Replacements in a nanobody designed against a SnoaL-like protein

The target is a SnoaL-like domain-containing protein from Actinomycetes, possibly a single domain of it.

Target sequence: MTDDLHLRLQRLEDEREIARLIASYGPSVDSANADSAANLWTQDGTYDVEGWRMDSRDDVHAMVSSQSHRDLVATGCCHFLGPCVITVTGNTAVAMCESLVLLRRGDEYVVWRATANHFELDRLDAGWKIVARTSRLLNGNPEAHGLLRAGLAGERATL

Starting nanobody, numbered sequentially along the chain like the target: QVQLQESGGGLVQAGGSLRLSCAASGSHVEDYLVDWDRQAPGKQRELVATIDIVDNTKYADSVKGRFTISRDNAKNTVYLQMNSLKPEDTAVYYCNARSSFAFPPGPRYWGQGTQVTVSS

All structures and effects described here are model predictions, and none has been checked by experiment.

Step 1 makes the replacements S99Y, F103S and P107S in CDR3, and the modelled interface deteriorates. In the parent, the best design so far, S99 and P107 lie against target W52, while F103 covers target A62, M63 and S66. The variant cannot be placed reliably on the target. Tyrosine may crowd W52, and the serines give up nonpolar surface, but these effects cannot be separated. The starting design remains the parent.

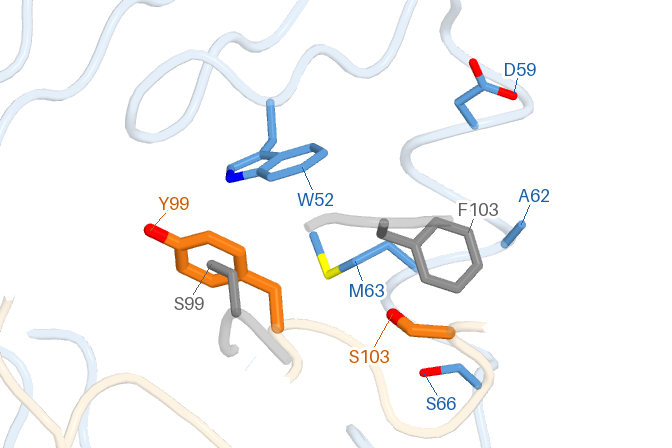
S99Y and F103S laid onto the parent's pose near target W52, A62 and M63, with old side chains gray, new ones orange and target residues blue. Throughout, dashed lines are the polar contacts of just the one model drawn; a bond that most other predictions lack is treated as absent in the text.

Step 2 combines V54I in CDR2 with S99T and F103I in CDR3. This variant is predicted to bind more weakly and is dropped. The parent's V54 sits against target T75 and L103, where isoleucine would need extra room. The CDR3 replacements put branched side chains beside target W52 and M63. Poor shape matching is plausible, though there is no dependable pose to confirm it.

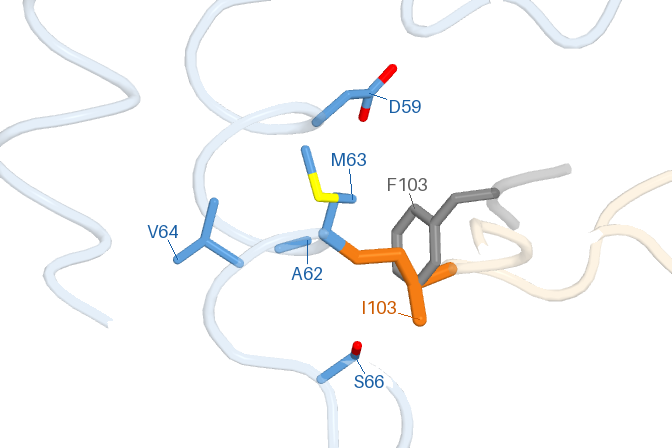
F103I beside target D59, A62, M63, V64 and S66.

Step 3 tries F101W alone in CDR3, and predicted binding weakens. The parent's F101 nestles among target V49, E50, W52, R113 and L137, which offer a mix of nonpolar groups and the carbon stems of charged side chains. With tryptophan, the binder's position becomes uncertain. Both residues are aromatic, so the larger ring system probably fits this site poorly. F101 stays.

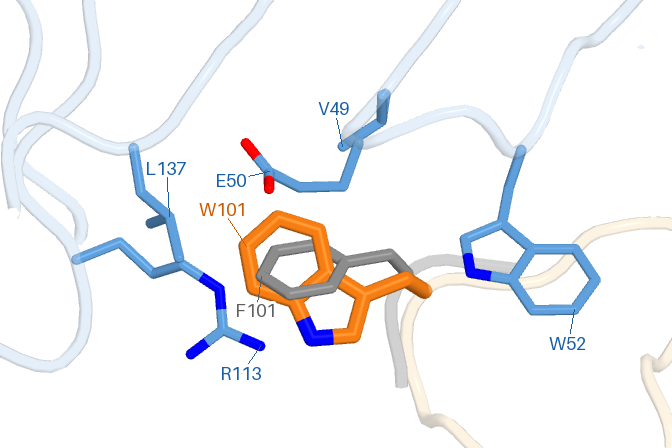
F101W among target V49, E50, W52, R113 and L137.

Step 4 brings S99P and F103V into CDR3, with essentially no change in predicted binding. P99 still meets target W52, and V103 keeps target A62 and M63 but no longer reaches S66. Binder D31 and I53 gain contact with target W112 and L103, respectively. Against this, binder S100 loses its hydrogen bond to target R113, F101 leaves target E50 and L137, and binder D52 nears the similarly charged target D71. The gains and losses appear to cancel, and the parent is kept.

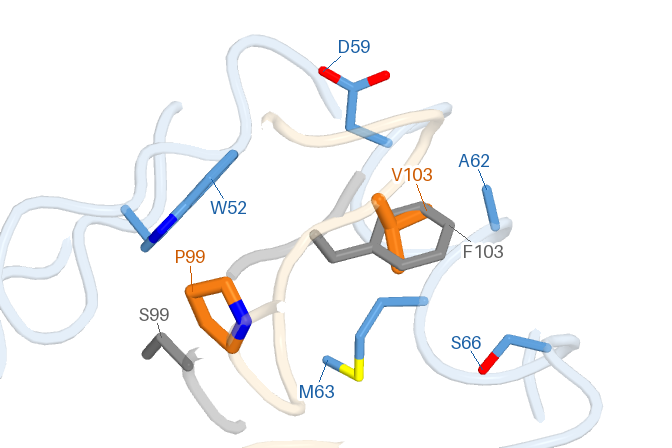
F103V and S99P with target W52, A62, M63 and S66.

Step 5 pairs E30T in CDR1 with S100A and F103D in CDR3. The modelled interface deteriorates, so none is adopted. In the parent, E30 forms a backbone hydrogen bond with target W112, and S100 touches W112 and hydrogen bonds to target R113. Alanine cannot make that side-chain bond, and aspartate would bring a charge against the nonpolar target A62 and M63. Burying a charge is usually costly, but the variant gives no trustworthy pose to show which replacement matters.

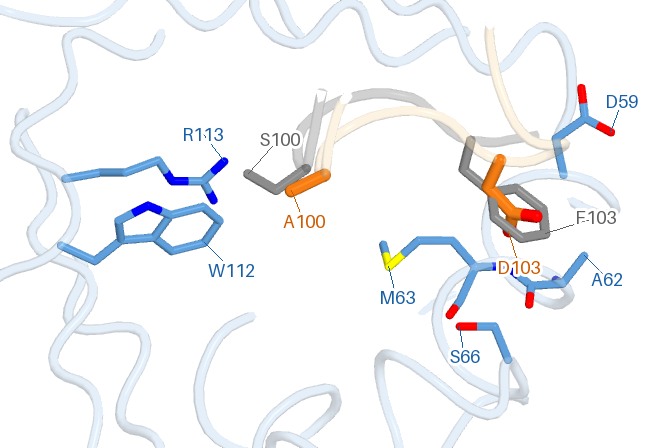
F103D and S100A near target A62, M63, W112 and R113.

Step 6 introduces F101L and A102E in CDR3, and the binder is predicted to bind more weakly. Leucine lacks the flat ring that the parent sets between target V49, R113 and L137. Glutamate puts a long acidic side chain where alanine rests on target W52. Either could explain why no clear binding arrangement emerges. The parent is unchanged.

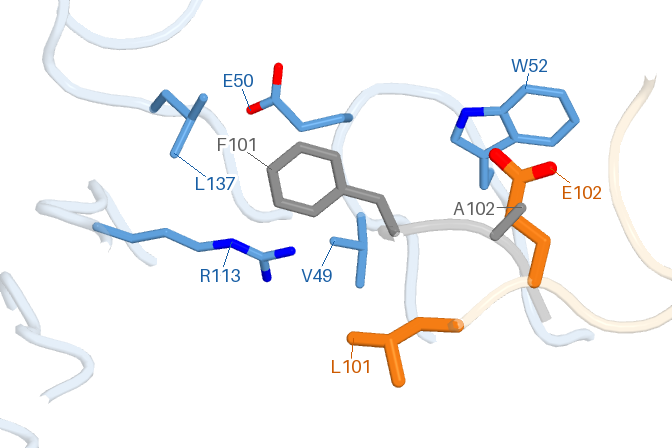
F101L and A102E laid onto the parent's pose, with target V49, E50, W52, R113 and L137.

Step 7 makes the single replacement V54A in CDR2. The modelled interface improves greatly. Where valine pressed against target T75 and L103, alanine only grazes target L72, L103, R104 and R105. The gains appear in its neighbours: binder I53 now reaches target L103, and binder N56 hydrogen bonds to target T75. Binder D52 also approaches target D71, an unfavorable pairing that is evidently tolerated. The smaller side chain probably lets the loop settle better between the target's helix and strand. This variant becomes the parent.

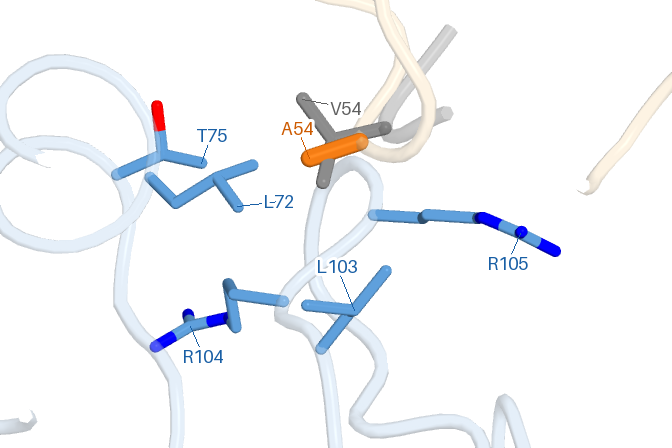
V54A next to target L72, T75, L103, R104 and R105.

Step 8 tests I53K and N56A in CDR2 with F101Y in CDR3. Predicted binding is much weaker, and the variant is set aside. The parent's I53 lies in a hydrophobic patch of target L72, L103 and W112, an unlikely home for lysine. Alanine removes the amide with which N56 bonds to target T75 and the backbone of D71. Tyrosine adds a hydroxyl to the ring at 101, which in this parent touches target W112 rather than W52. Any of these might account for the loss of a defined pose.

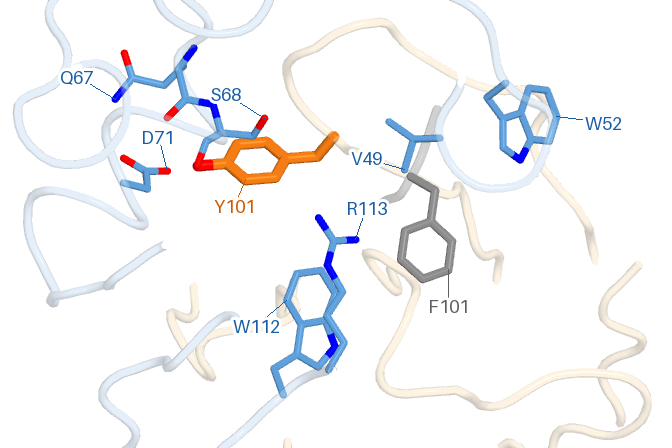
F101Y laid onto the parent's pose, with target V49, W52, W112 and R113 among the residues drawn.

With E30L in CDR1 and A54D in CDR2, step 9 makes the modelled interface deteriorate sharply. Both original residues touch the target only lightly, E30 at R105 and W112, and A54 around L72, L103 and R105. Aspartate might seem to suit the nearby arginines, but it also adds bulk and charge beside leucines, while E30L removes an acid near target R105. The variant has no reliable placement, so the cause stays open. Neither replacement is kept.

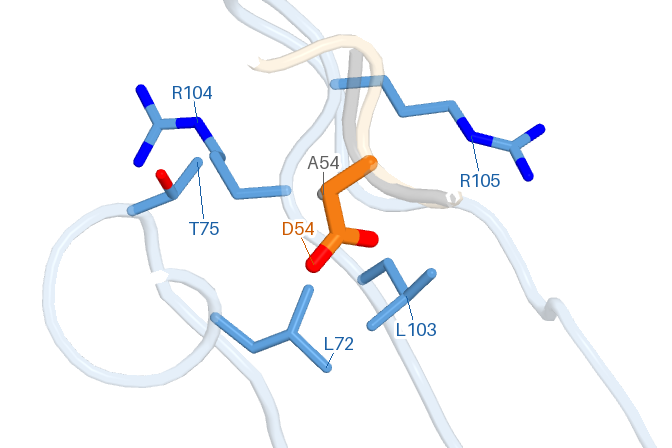
A54D laid onto the parent's pose beside target L72, T75, L103, R104 and R105.

Step 10 makes L33I in CDR1, I53V in CDR2 and S100A in CDR3. The variant is predicted to bind more tightly and becomes the parent. Residue 33 still skims target S68. V53 keeps target L72, L103 and W112 along with the backbone hydrogen bond to R105, and A100 lies on W112 as serine did. These unchanged contacts do not explain the gain. They do show that smaller nonpolar side chains can serve at 53 and 100.

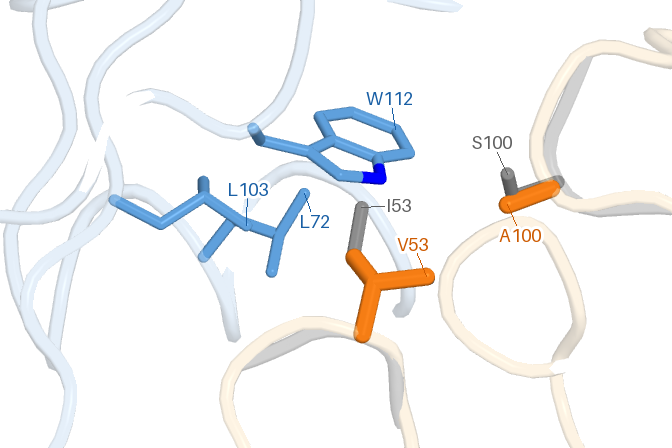
I53V and S100A against target L72, L103 and W112.

Step 11 combines D52K in CDR2 with F103Q in CDR3, and the result is predicted to bind far more weakly. Lysine could in principle turn the repulsion between binder D52 and target D71 into an attraction. Glutamine, however, puts a polar amide where F103 covers target M54, A62 and M63. No credible pose is found, and since the replacements come together, the charge reversal cannot be judged alone. The parent stands.

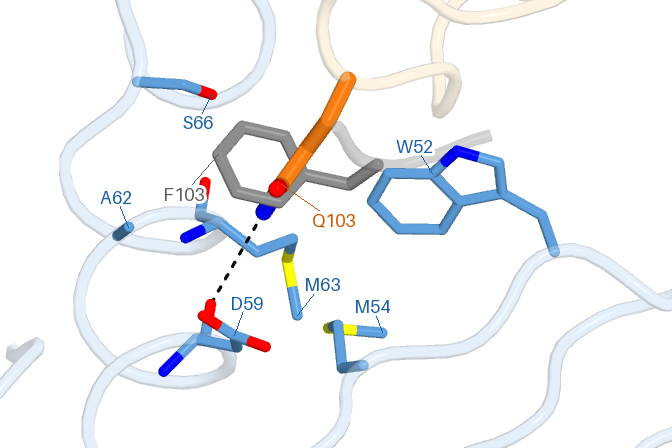
F103Q with target W52, M54, A62 and M63.

Step 12 tries G106S in CDR3, which leaves the modelled interface about as good as before. Serine, like glycine, only brushes target W52, although binder P107 loses its contact with that ring. This position seems peripheral enough to accept a small polar side chain without profiting from it. G106 is retained.

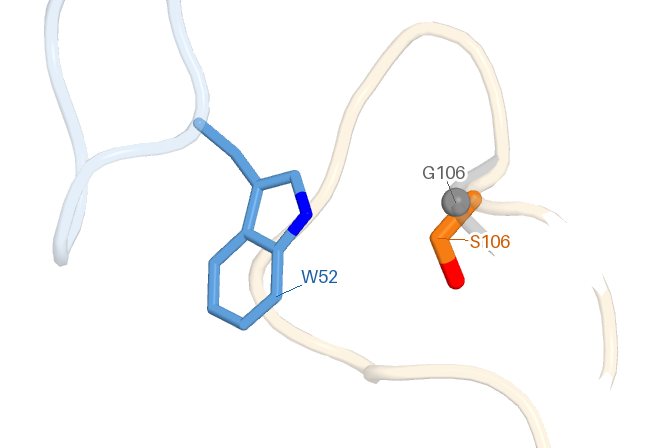
G106S near target W52.

Step 13 makes I33L in CDR1 and G106D in CDR3. The modelled interface deteriorates severely. The binder shifts, so that L33 has no consistent contact and D106 grazes target S68 instead of W52. Binder N56 finds hydrogen bonds to the backbone of target R104 and G106, and binder R98 forms a salt bridge with target D71, while binder D52 moves away from that acid. But binder D31 loses its hydrogen bond to target W112, and V53 leaves target L72. The new polar contacts apparently cannot compensate for the displaced fit, and the variant is discarded.

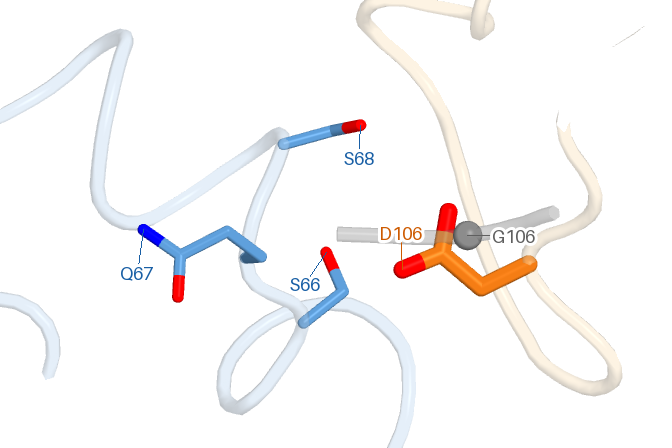
G106D near target S66, Q67 and S68, with the parent laid onto the new pose.

Step 14 pairs D31Y with I33L, both in CDR1. Predicted binding tightens, and this variant takes over as the parent. D31 hydrogen bonded to target W112, whereas Y31 lays its ring against W112 and extends to target L137. L33 skims target S68 just as isoleucine did. Added nonpolar contact at 31 is a plausible explanation, though that replacement is not tested alone. Because L33 is tolerated here, G106D looks the likelier source of trouble in step 13.

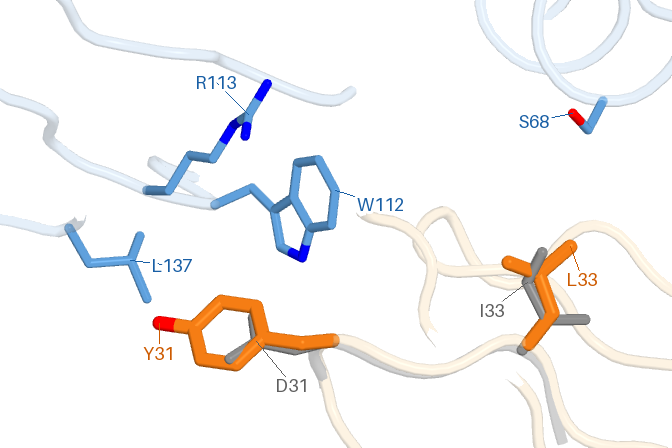
D31Y and I33L with target S68, W112, R113 and L137.

Step 15 introduces V53S in CDR2 and A102Y in CDR3, and the variant is predicted to bind much more weakly. Serine would leave the hydrophobic patch of target L72, L103 and W112 poorly filled. Tyrosine needs far more room than the alanine lying on target W52. The binder no longer settles in a clear position, perhaps for both reasons, and the parent is kept.

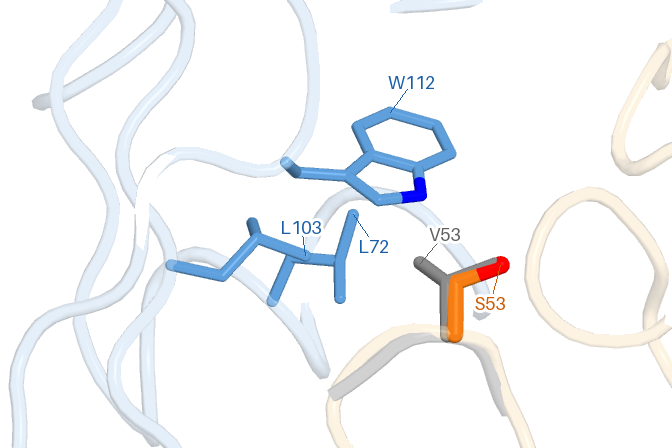
V53S laid onto the parent's pose beside target L72, L103 and W112.

Step 16 tests K58H in CDR2 with F101I in CDR3. The modelled interface deteriorates. K58 formed a salt bridge with target D71, but the shorter, mostly neutral histidine makes no lasting contact. I101 keeps target V49, E50, W112 and R113 but falls short of L137. Binder Y31 gains target R113 and D52 draws away from target D71, while A54 loses target L103. The missing salt bridge and the less complete fit at 101 may both contribute. Neither replacement is carried forward.

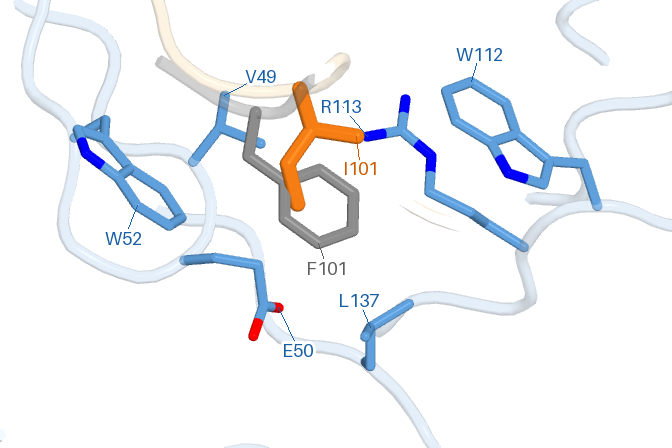
F101I among target V49, E50, W52, W112, R113 and L137.

Step 17 spans the CDRs with Y31F, N56V and A100L, and predicted binding weakens greatly. Phenylalanine keeps the ring that meets target W112 and L137 but drops the hydroxyl. Valine cannot reproduce the hydrogen bond from N56 to target T75, and leucine may be too large for the place alanine occupies on W112. With the pose unresolved, these remain possibilities. The parent stays.

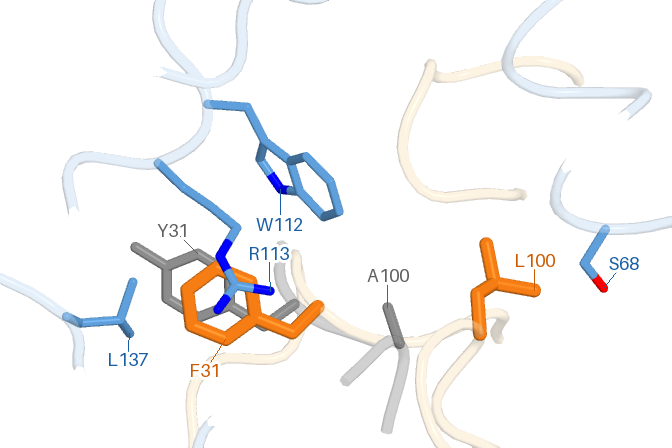
Y31F and A100L with target S68, W112, R113 and L137.

Step 18 makes D55F in CDR2 with S99N and A102L in CDR3. This variant is predicted to bind far more weakly and is not kept. D55 lies at the edge of target R105, and phenylalanine removes a possibly helpful negative charge there. S99 and A102 both rest on target W52, so enlarging them together may push CDR3 away. No dependable pose is available to check this.

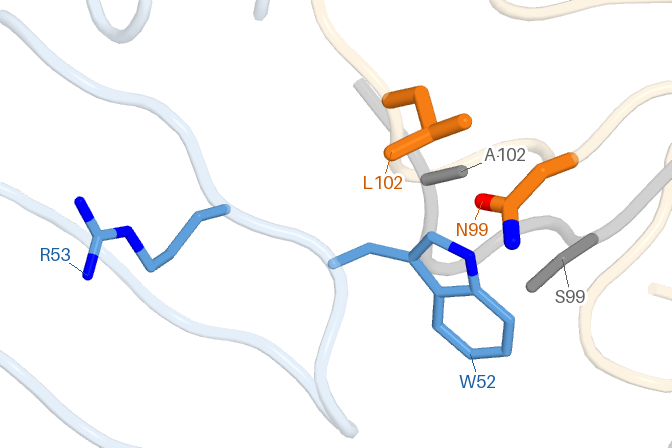
S99N and A102L beside target W52 and R53.

The best design is the parent from step 14, which is predicted to bind much more tightly than the start and has a confidently modelled interface. It carries D31Y, I53V, V54A and S100A, with position 33 back at leucine.

Final sequence: QVQLQESGGGLVQAGGSLRLSCAASGSHVEYYLVDWDRQAPGKQRELVATIDVADNTKYADSVKGRFTISRDNAKNTVYLQMNSLKPEDTAVYYCNARSAFAFPPGPRYWGQGTQVTVSS

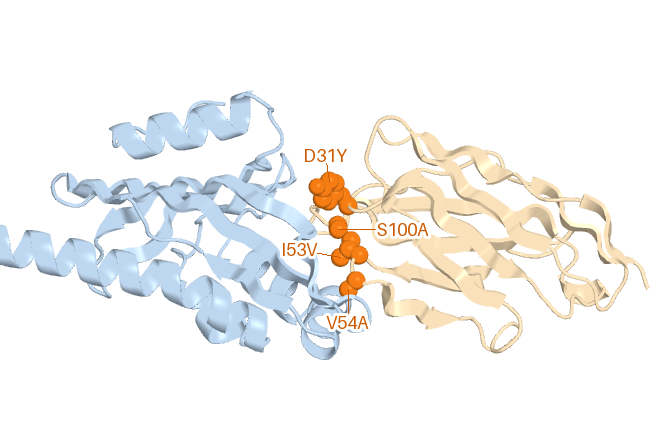
The final complex, with the target pale blue, the binder pale orange and side chains that differ from the start as orange spheres.

For this target, the predictions favor a close, mostly nonpolar fit by CDR2 and CDR3, supported by CDR1. The clearest preferences come from single replacements: alanine over valine at binder position 54, beside target L103, and phenylalanine over tryptophan at 101, among target V49, E50, W112, R113 and L137. No variant with another residue at 101 improves on its parent.

The other preferences rest on combined replacements and are less certain. They point to a compact hydrophobic residue at 53 for target L72, L103 and W112, tyrosine at 31 for target W112 and L137, and a nonpolar residue at 103 for target M54, A62 and M63. Compact side chains suit 99 and 102 against target W52, and 100 against W112. The polar contacts worth preserving are binder N56 with target T75, binder K58 with target D71, and the backbone hydrogen bonds of binder 30 and 53 with target W112 and R105, respectively. The predictions argue against charged or polar side chains at 53 and 103, aspartate at 54 or 106, and added bulk where small residues already lie against the target's tryptophans.